Designing a minibinder against the putative mRNA interferase YoeB

The target is the putative mRNA interferase YoeB from Ferruginivarius sediminum. Its binding site combines a strand near the N-terminus with a helical surface, where hydrophobic side chains are bordered by arginines and lysines.

Target sequence: MRRVEFSSVARRQLARVAKKRPELLSAVFESVADLRLDPFGGLNKPEPLRGSYQGYWSIRLNKKDRLVYTVADDSILVYSVEGHYNDH

Starting binder, 91 residues: DEEEELVEELVDVFEEIFQTDDPEELKELYIKFLKLLYKIMVRKYREEAEKARRAGDEEELEKVLDEERALKAKWKKLVIKQFKQFVRYLQ

A model of the two together, with the target as the first chain:
Amino acid sequence: MRRVEFSSVARRQLARVAKKRPELLSAVFESVADLRLDPFGGLNKPEPLRGSYQGYWSIRLNKKDRLVYTVADDSILVYSVEGHYNDH
Amino acid sequence: DEEEELVEELVDVFEEIFQTDDPEELKELYIKFLKLLYKIMVRKYREEAEKARRAGDEEELEKVLDEERALKAKWKKLVIKQFKQFVRYLQ
């Protein structure tokens, strides 16, 4: 399975989430675990992003929060785990 | 400072869980993750209880201890949910 790495942005978000939103941390865990199994499909229903985010994918964590990531041969880079991205 | 170190360690452990495939290492990391998360969640109430004790404020102390007791009950439910997610991850 691919290793998962978190960006400095994602790490700061995880720190905030751990303190204030433990339910979201649980959702992040589940989503990342599923990404290691299938980063392009499956239960996560990931969608490719466009524009300045071309090459990235997005998973819906809840109504407000998305997980944004990219996939390499041996790894997955999680860019962000909280909030809703702008396509620019 | 002490909270910041606990949170930084939690995030490191969270990331490490997804960088290994060794089941025994995963079990150790998961237990560490849960212990760190528990410490972070209860730290606020322990600090508030200590402050209330130093001030001799019995009403505030009782309130803080009641809130901590409620948090510990919620923690049990969170652990069960997280354990279910972890079992799926090992599959």

All structures and outcomes here are computed from models of the interface, not measured. Each mutant is made from the current lead, the best design so far, and compared with it. Residues belong to the binder unless marked as the target's.

1. Are lysine in place of Arg88 and tryptophan in place of Tyr89 tolerated without loss of affinity? No, predicted affinity is lost. In helix 3, Tyr89 rests on target Ala33 and hydrogen-bonds to target Arg36. Tryptophan keeps only the packing, while Lys88 merely grazes target Leu37. The missing hydroxyl may matter, though either edit could be responsible.

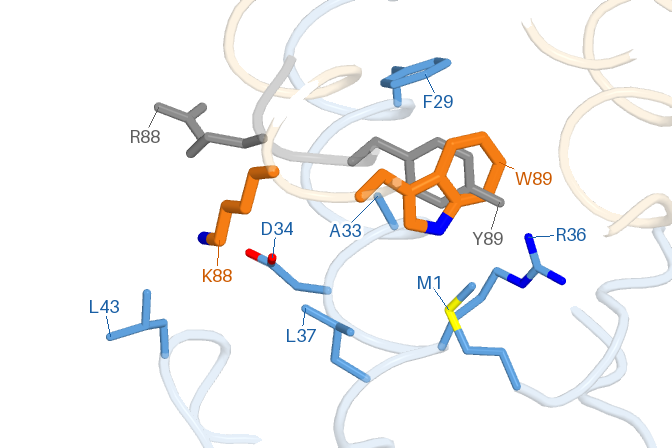
Tryptophan at 89 and lysine at 88 near target Ala33, Arg36 and Leu37, with old side chains gray, new ones orange and target residues blue. Here and below, any dashes link polar atoms that lie close in one sampled model; the text follows the consensus of the predictions, so the two can differ.

2. Would a mutant with aspartate in place of Glu4 and phenylalanine in place of Leu10 bind less well than the current lead? No, it is predicted to bind better, and both edits are carried forward. In helix 1, Leu10 hardly reaches target Ala18, whereas phenylalanine lies against target Ala18 and Leu25. Loop position 4 has no lasting contact either way, so the larger ring probably helps by covering this hydrophobic patch.

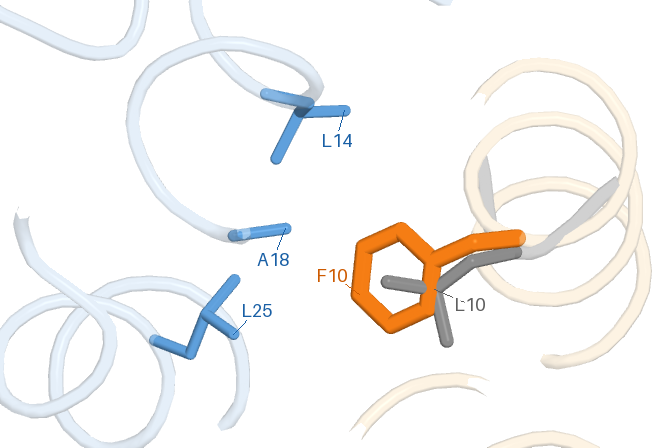
Phenylalanine in place of Leu10, with target Leu14, Ala18 and Leu25.

3. Is binding enhanced by methionine in place of Phe10 and phenylalanine in place of Tyr89? No, predicted binding is diminished. Methionine keeps target Ala18 but loses target Leu25. Phe89 still leans on target Arg36, but lacks the hydroxyl to hydrogen-bond with it and leaves target Ala33. Either edit could explain the decline.

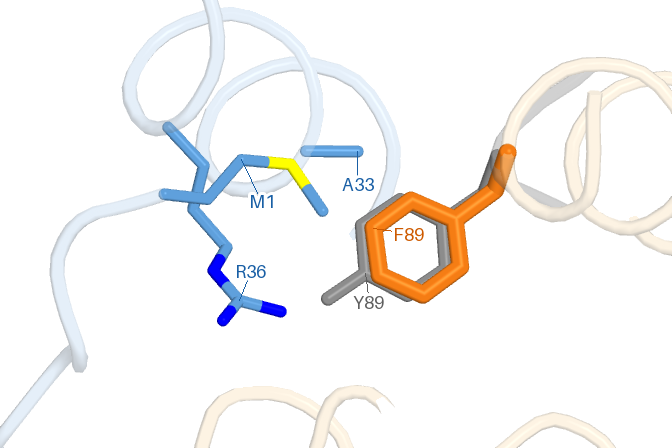
Phenylalanine in place of Tyr89, with target Ala33 and Arg36.

4. Do serine in place of Phe18 and aspartate in place of Lys81 leave binding intact? No, they impair modelled binding. Phe18, late in helix 1, nestles among target Val4, Phe6, Phe29, Val32, Ala33 and Arg36. Serine preserves the backbone hydrogen bonds but packs only against target Val4, probably leaving this pocket underfilled. Position 81 also loses target Ser26.

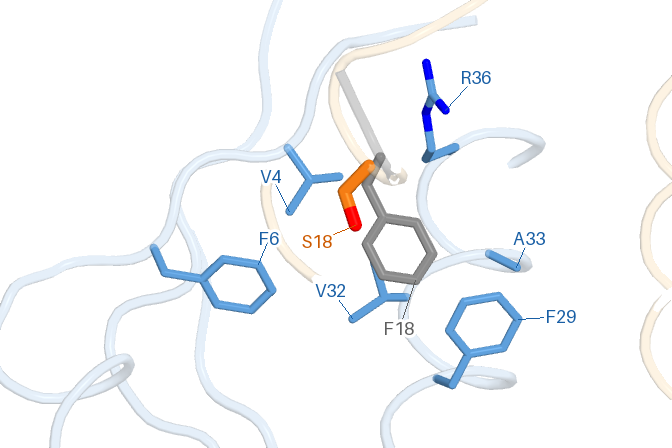
Serine in place of Phe18, with target Val4, Phe6, Phe29 and Arg36.

5. True or false: with aspartate in place of Glu3 and methionine in place of Phe14, the mutant binds less tightly than the current lead? True, it is predicted to bind less tightly. Met14 in helix 1 retains target Phe6 and Phe29 but gives up target Leu14 and Val28, suggesting that a flexible chain replaces the ring poorly. Position 3 loses its salt bridge to target Lys19, and the binder shifts.

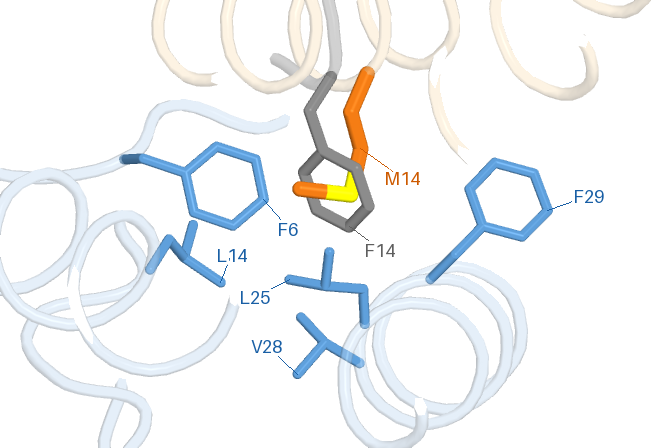
Methionine in place of Phe14, with target Phe6, Leu14, Val28 and Phe29.

6. If we put tyrosine in place of Glu15 and valine in place of Phe18, do we lose affinity? Yes, computed affinity falls. Tyr15 in helix 1 still touches target Phe6, but loses the hydrogen bond to its backbone and the salt bridge to target Arg11. The smaller Val18 no longer reaches target Phe29 or Ala33. Both polar and hydrophobic losses may contribute.

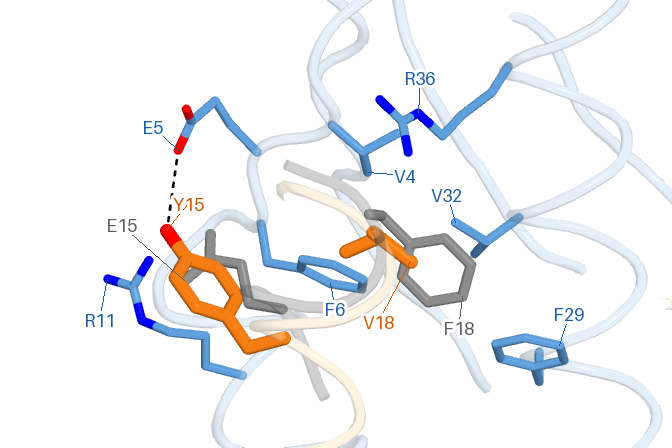
Tyrosine at 15 and valine at 18, with target Val4, Phe6 and Arg11.

7. Are leucine in place of Glu3 and alanine in place of Lys74 tolerated without loss of affinity? Yes, predicted affinity is about unchanged, and the current lead stays. Asp4 takes over Glu3's salt bridge to target Lys19, which may compensate. Position 74 in helix 3 has no stable target contact before or after.

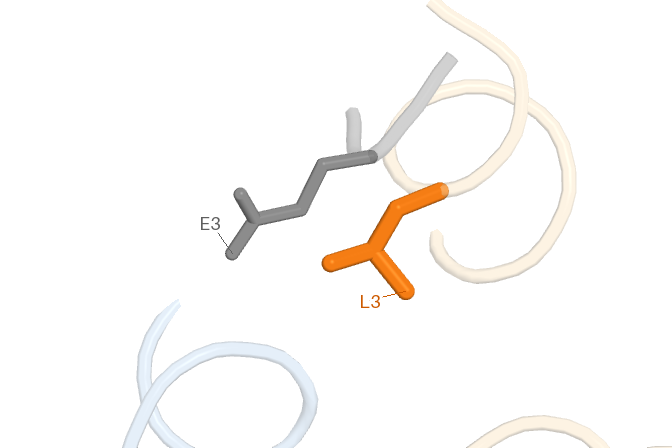
Leucine in place of Glu3, with the old binder overlaid on the new pose and no target residue close enough to draw.

8. Would a mutant with tryptophan in place of Phe10 and tyrosine in place of Gln82 bind less well? No, it is expected to bind about as well, and neither edit is kept. Trp10 adds target Leu14 to the existing contacts. In helix 3, Tyr82 trades a hydrogen bond with target Ser26 for one with the backbone of target Pro22, and exchanges target Phe29 for target Leu25. The extra bulk brings no evident benefit.

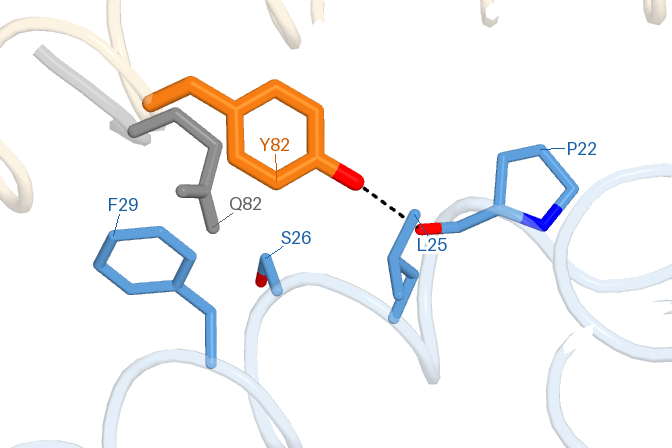
Tyrosine in place of Gln82, with target Pro22, Leu25, Ser26 and Phe29.

9. Is binding enhanced by tryptophan in place of both Phe18 and Thr20? No, predicted binding is essentially unaltered, so the current lead stands. Trp18 loses the backbone hydrogen bond to target Val4 but keeps most of the packing, suggesting that the pocket accepts another large aromatic. In the loop, Trp20 only brushes target Arg36, to which Thr20's backbone hydrogen-bonds.

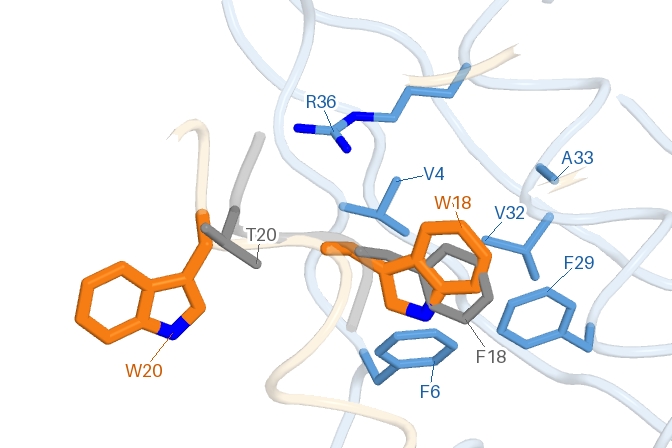
Tryptophans at 18 and 20, with target Val4, Phe29 and Arg36.

10. Do histidine in place of Phe10 and glutamate in place of Lys74 leave binding intact? No, they severely impair predicted binding. His10 keeps target Leu25, but both it and Leu37 lose target Ala18. Position 74 still makes no steady contact, so the likelier cause is a polar ring on a hydrophobic patch.

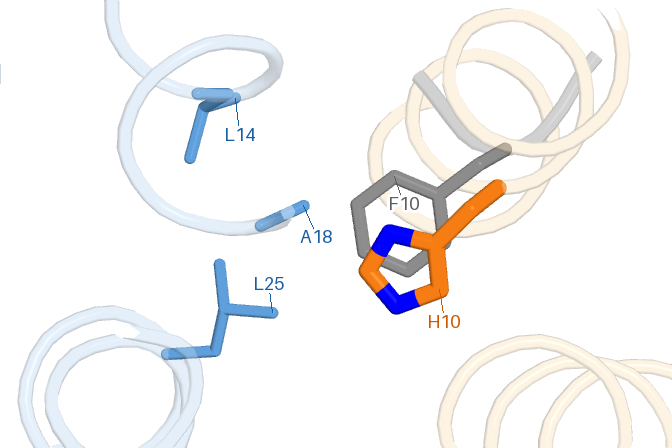
Histidine in place of Phe10, with target Leu14, Ala18 and Leu25.

11. True or false: tryptophan in place of Glu15 and isoleucine in place of Gln19 make binding less tight? False; modelled binding is roughly equal, and the edits are set aside. Both positions lose hydrogen bonds to the target's strand, and the binder shifts. Trp15 lies against target Phe6 and Arg11, perhaps offsetting the salt bridges to that arginine lost at positions 12 and 15.

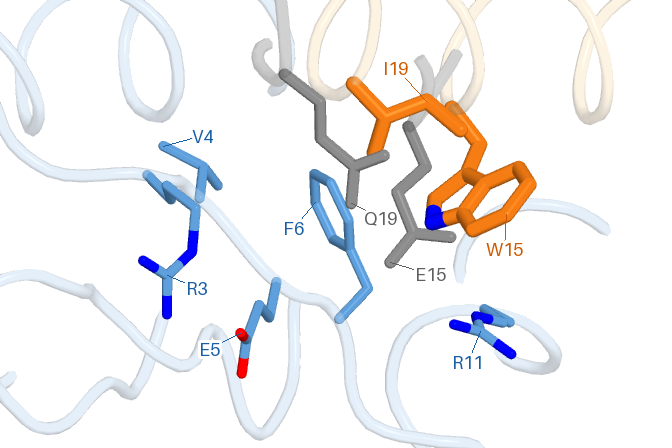
Tryptophan at 15 and isoleucine at 19, with target Val4, Phe6 and Arg11.

12. If we put glutamine in place of Glu8 and tyrosine in place of Lys44, do we lose affinity? No, we gain predicted affinity, and this mutant becomes the current lead. Lys44 in helix 2 has no steady partner, whereas tyrosine settles against target Lys20 and Pro22. Position 8 only skims the surface, at target Arg11 before and target Ala15 after. The ring plausibly helps by extending the interface, though packing elsewhere also rearranges.

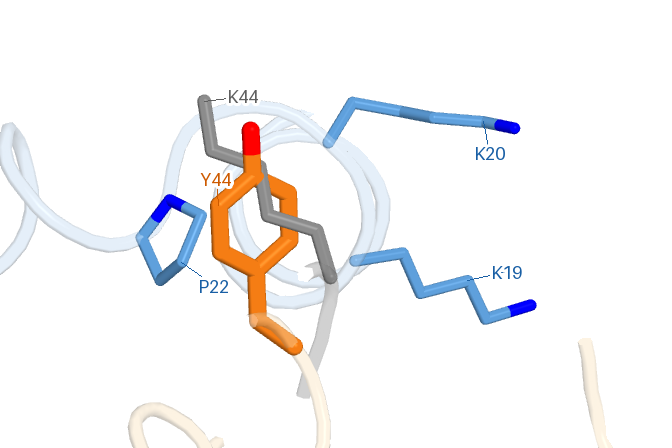
Tyrosine in place of Lys44, with target Lys19, Lys20 and Pro22, and the old binder overlaid on the new pose.

13. Are threonine in place of Ile40 and lysine in place of Gln82 tolerated without loss of affinity? Yes, computed affinity is about the same, and the current lead stays. Thr40 in helix 2 preserves the contact with target Ala18. Lys82 turns a hydrogen bond with target Glu30 into a salt bridge and hydrogen-bonds to target Ser26, with no apparent net gain.

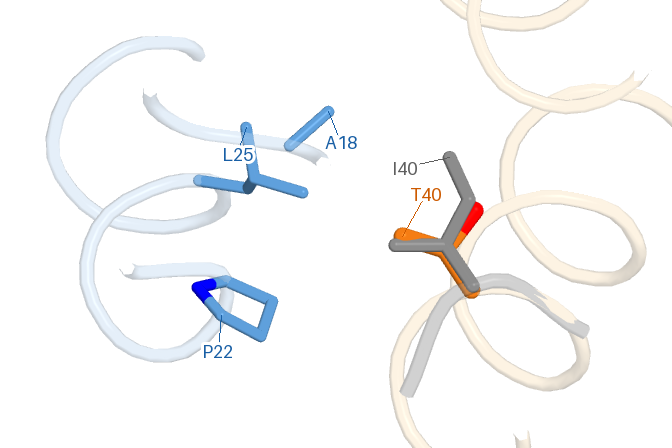
Threonine in place of Ile40, with target Ala18, Pro22 and Leu25.

14. Would a mutant with methionine in place of Phe33 and tryptophan in place of Tyr89 bind less well? Yes, it is predicted to bind less well. Met33 in helix 2 still meets target Phe29, but Trp89 loses tyrosine's hold on target Ala33 and Leu37. This again suggests that tryptophan fits poorly here, without isolating it.

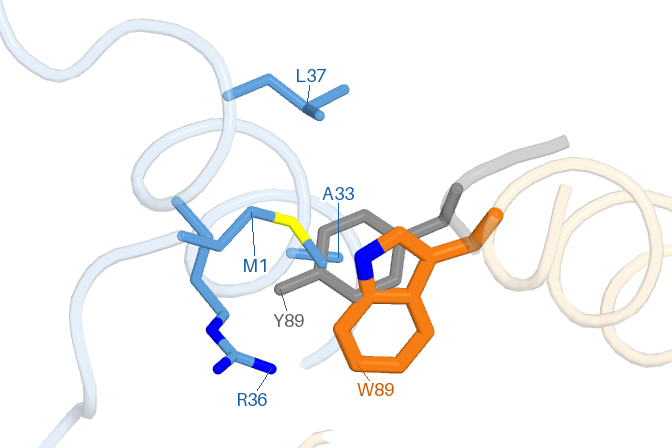
Tryptophan in place of Tyr89, with target Ala33, Arg36 and Leu37.

15. Is binding enhanced by aspartate in place of Glu15 and methionine in place of Phe33? No, predicted binding is greatly diminished. Asp15 keeps the salt bridge to target Arg11, but it and Gln19 lose their hydrogen bonds to the target's strand, and Met33 slips off target Phe29. The shorter acid may fit poorly, but mutant 11 sheds the same bonds harmlessly, so they alone cannot explain the drop.

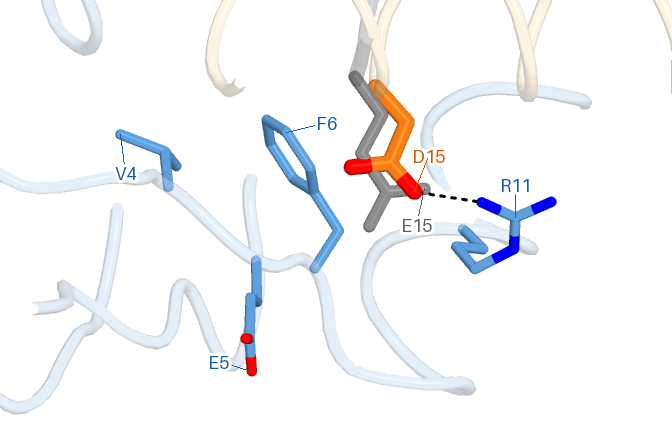
Aspartate in place of Glu15, with target Val4, Phe6 and Arg11.

16. Do glutamine in place of Glu15 and glutamate in place of Gln85 leave binding intact? Yes, modelled binding is essentially untouched, and neither edit is adopted. Gln15 stays against target Phe6 without bonding to its backbone, and a hydrogen bond replaces the salt bridge to target Arg11. Position 85 loses a faint contact with target Glu30. Reach may matter more than charge at position 15.

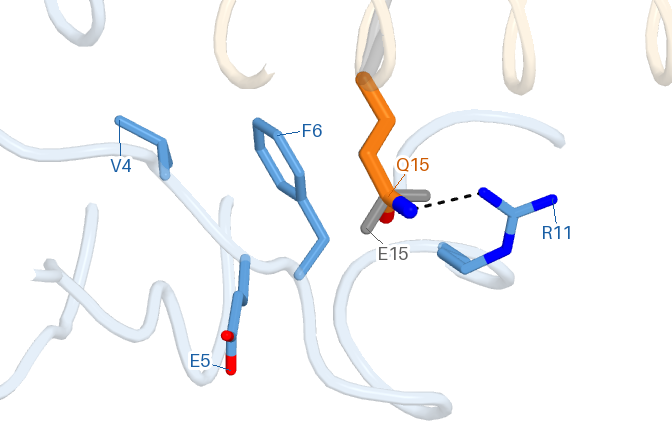
Glutamine in place of Glu15, with target Phe6 and Arg11.

17. True or false: tyrosine in place of Phe10 and leucine in place of Phe18 make binding less tight? True, predicted binding is far weaker. Tyr10 keeps target Leu25 and adds target Phe29, but brings a hydroxyl into hydrophobic surroundings. Leu18 loses target Phe6, Phe29, Val32 and Ala33, suggesting that this pocket needs more than hydrophobicity.

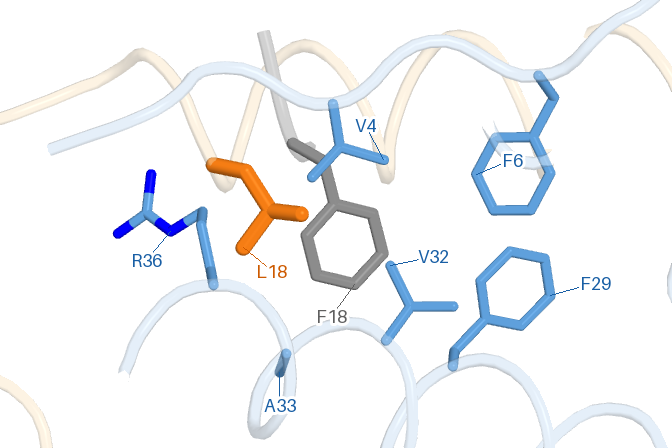
Leucine in place of Phe18, with target Phe6, Phe29, Val32 and Ala33.

18. If we put tryptophan in place of Asp12 and alanine in place of Phe14, do we lose affinity? Yes, computed affinity falls sharply. Trp12 forfeits the salt bridge to target Arg11 and finds no new partner. Of Phe14's packing, alanine retains only a slight touch on target Phe29, probably leaving a cavity.

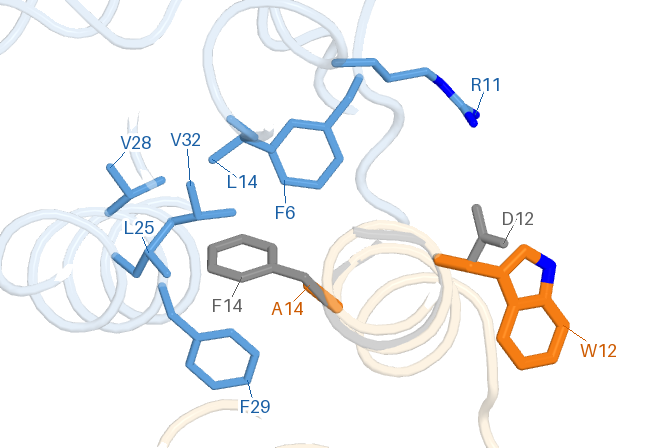
Tryptophan at 12 and alanine at 14, with target Phe6, Arg11 and Phe29.

19. Are aspartate in place of Phe14 and valine in place of Tyr89 tolerated without loss of affinity? No, the predicted loss is large. The binder cannot be placed reliably, so its new contacts are unknown. Burying a charge where Phe14 meets hydrophobic residues is probably costly, and valine may be too short to reach target Ala33 and Leu37.

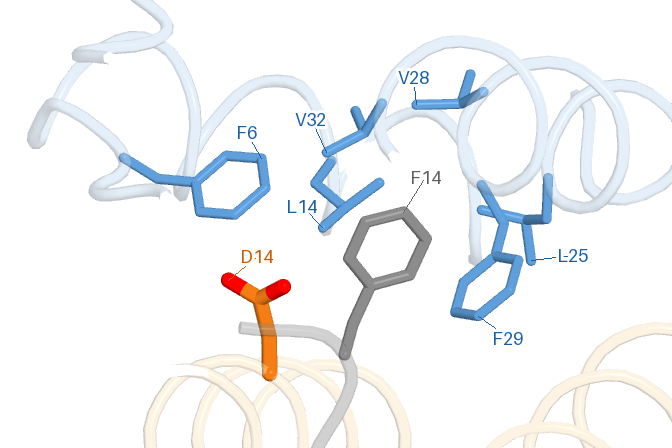
Aspartate in place of Phe14, overlaid on the earlier design's pose, with target Phe6, Leu14, Val28 and Phe29.

The best design is mutant 12, which is predicted to bind better than the start and has a confidently modelled interface. It carries aspartate in place of Glu4, glutamine in place of Glu8, phenylalanine in place of Leu10 and tyrosine in place of Lys44.

Final sequence: DEEDELVQEFVDVFEEIFQTDDPEELKELYIKFLKLLYKIMVRYYREEAEKARRAGDEEELEKVLDEERALKAKWKKLVIKQFKQFVRYLQ

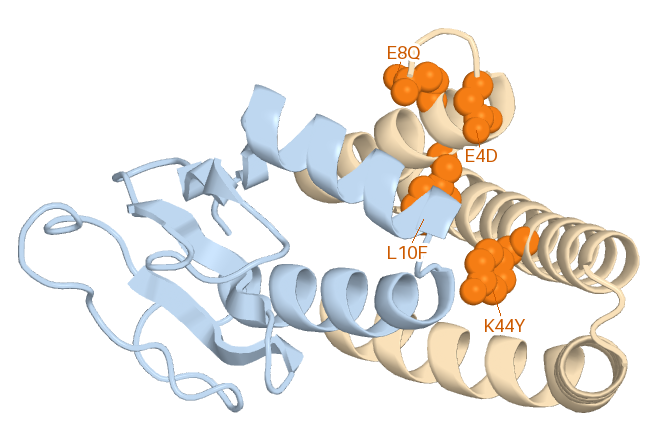
The final complex, with the target pale blue, the binder pale orange and side chains that differ from the start as orange spheres.

Because the edits come in pairs, preferences at single positions are inferences. The predictions favor a row of large aromatics on helix 1: phenylalanine or tryptophan at 10 against target Leu25, phenylalanine at 14 among target Phe6, Leu14, Val28 and Phe29, and phenylalanine or tryptophan at 18 between the target's strand and helix. Beside them, Asp12 and Glu15 pair with target Arg11, although position 15 also accepts glutamine or tryptophan. At the edges, the predictions favor tyrosine at 44 against target Lys20 and Pro22, and tyrosine at 89 against target Ala33 and Leu37, while positions 40 and 82 are more forgiving.

The predictions disfavor non-aromatic side chains at 10, 14 and 18, histidine at 10, aspartate at 15, and the tested replacements for Tyr89. Methionine at 33 and tyrosine at 10 or 15 also appear only in mutants predicted to bind more weakly, though their partner edits may be the cause.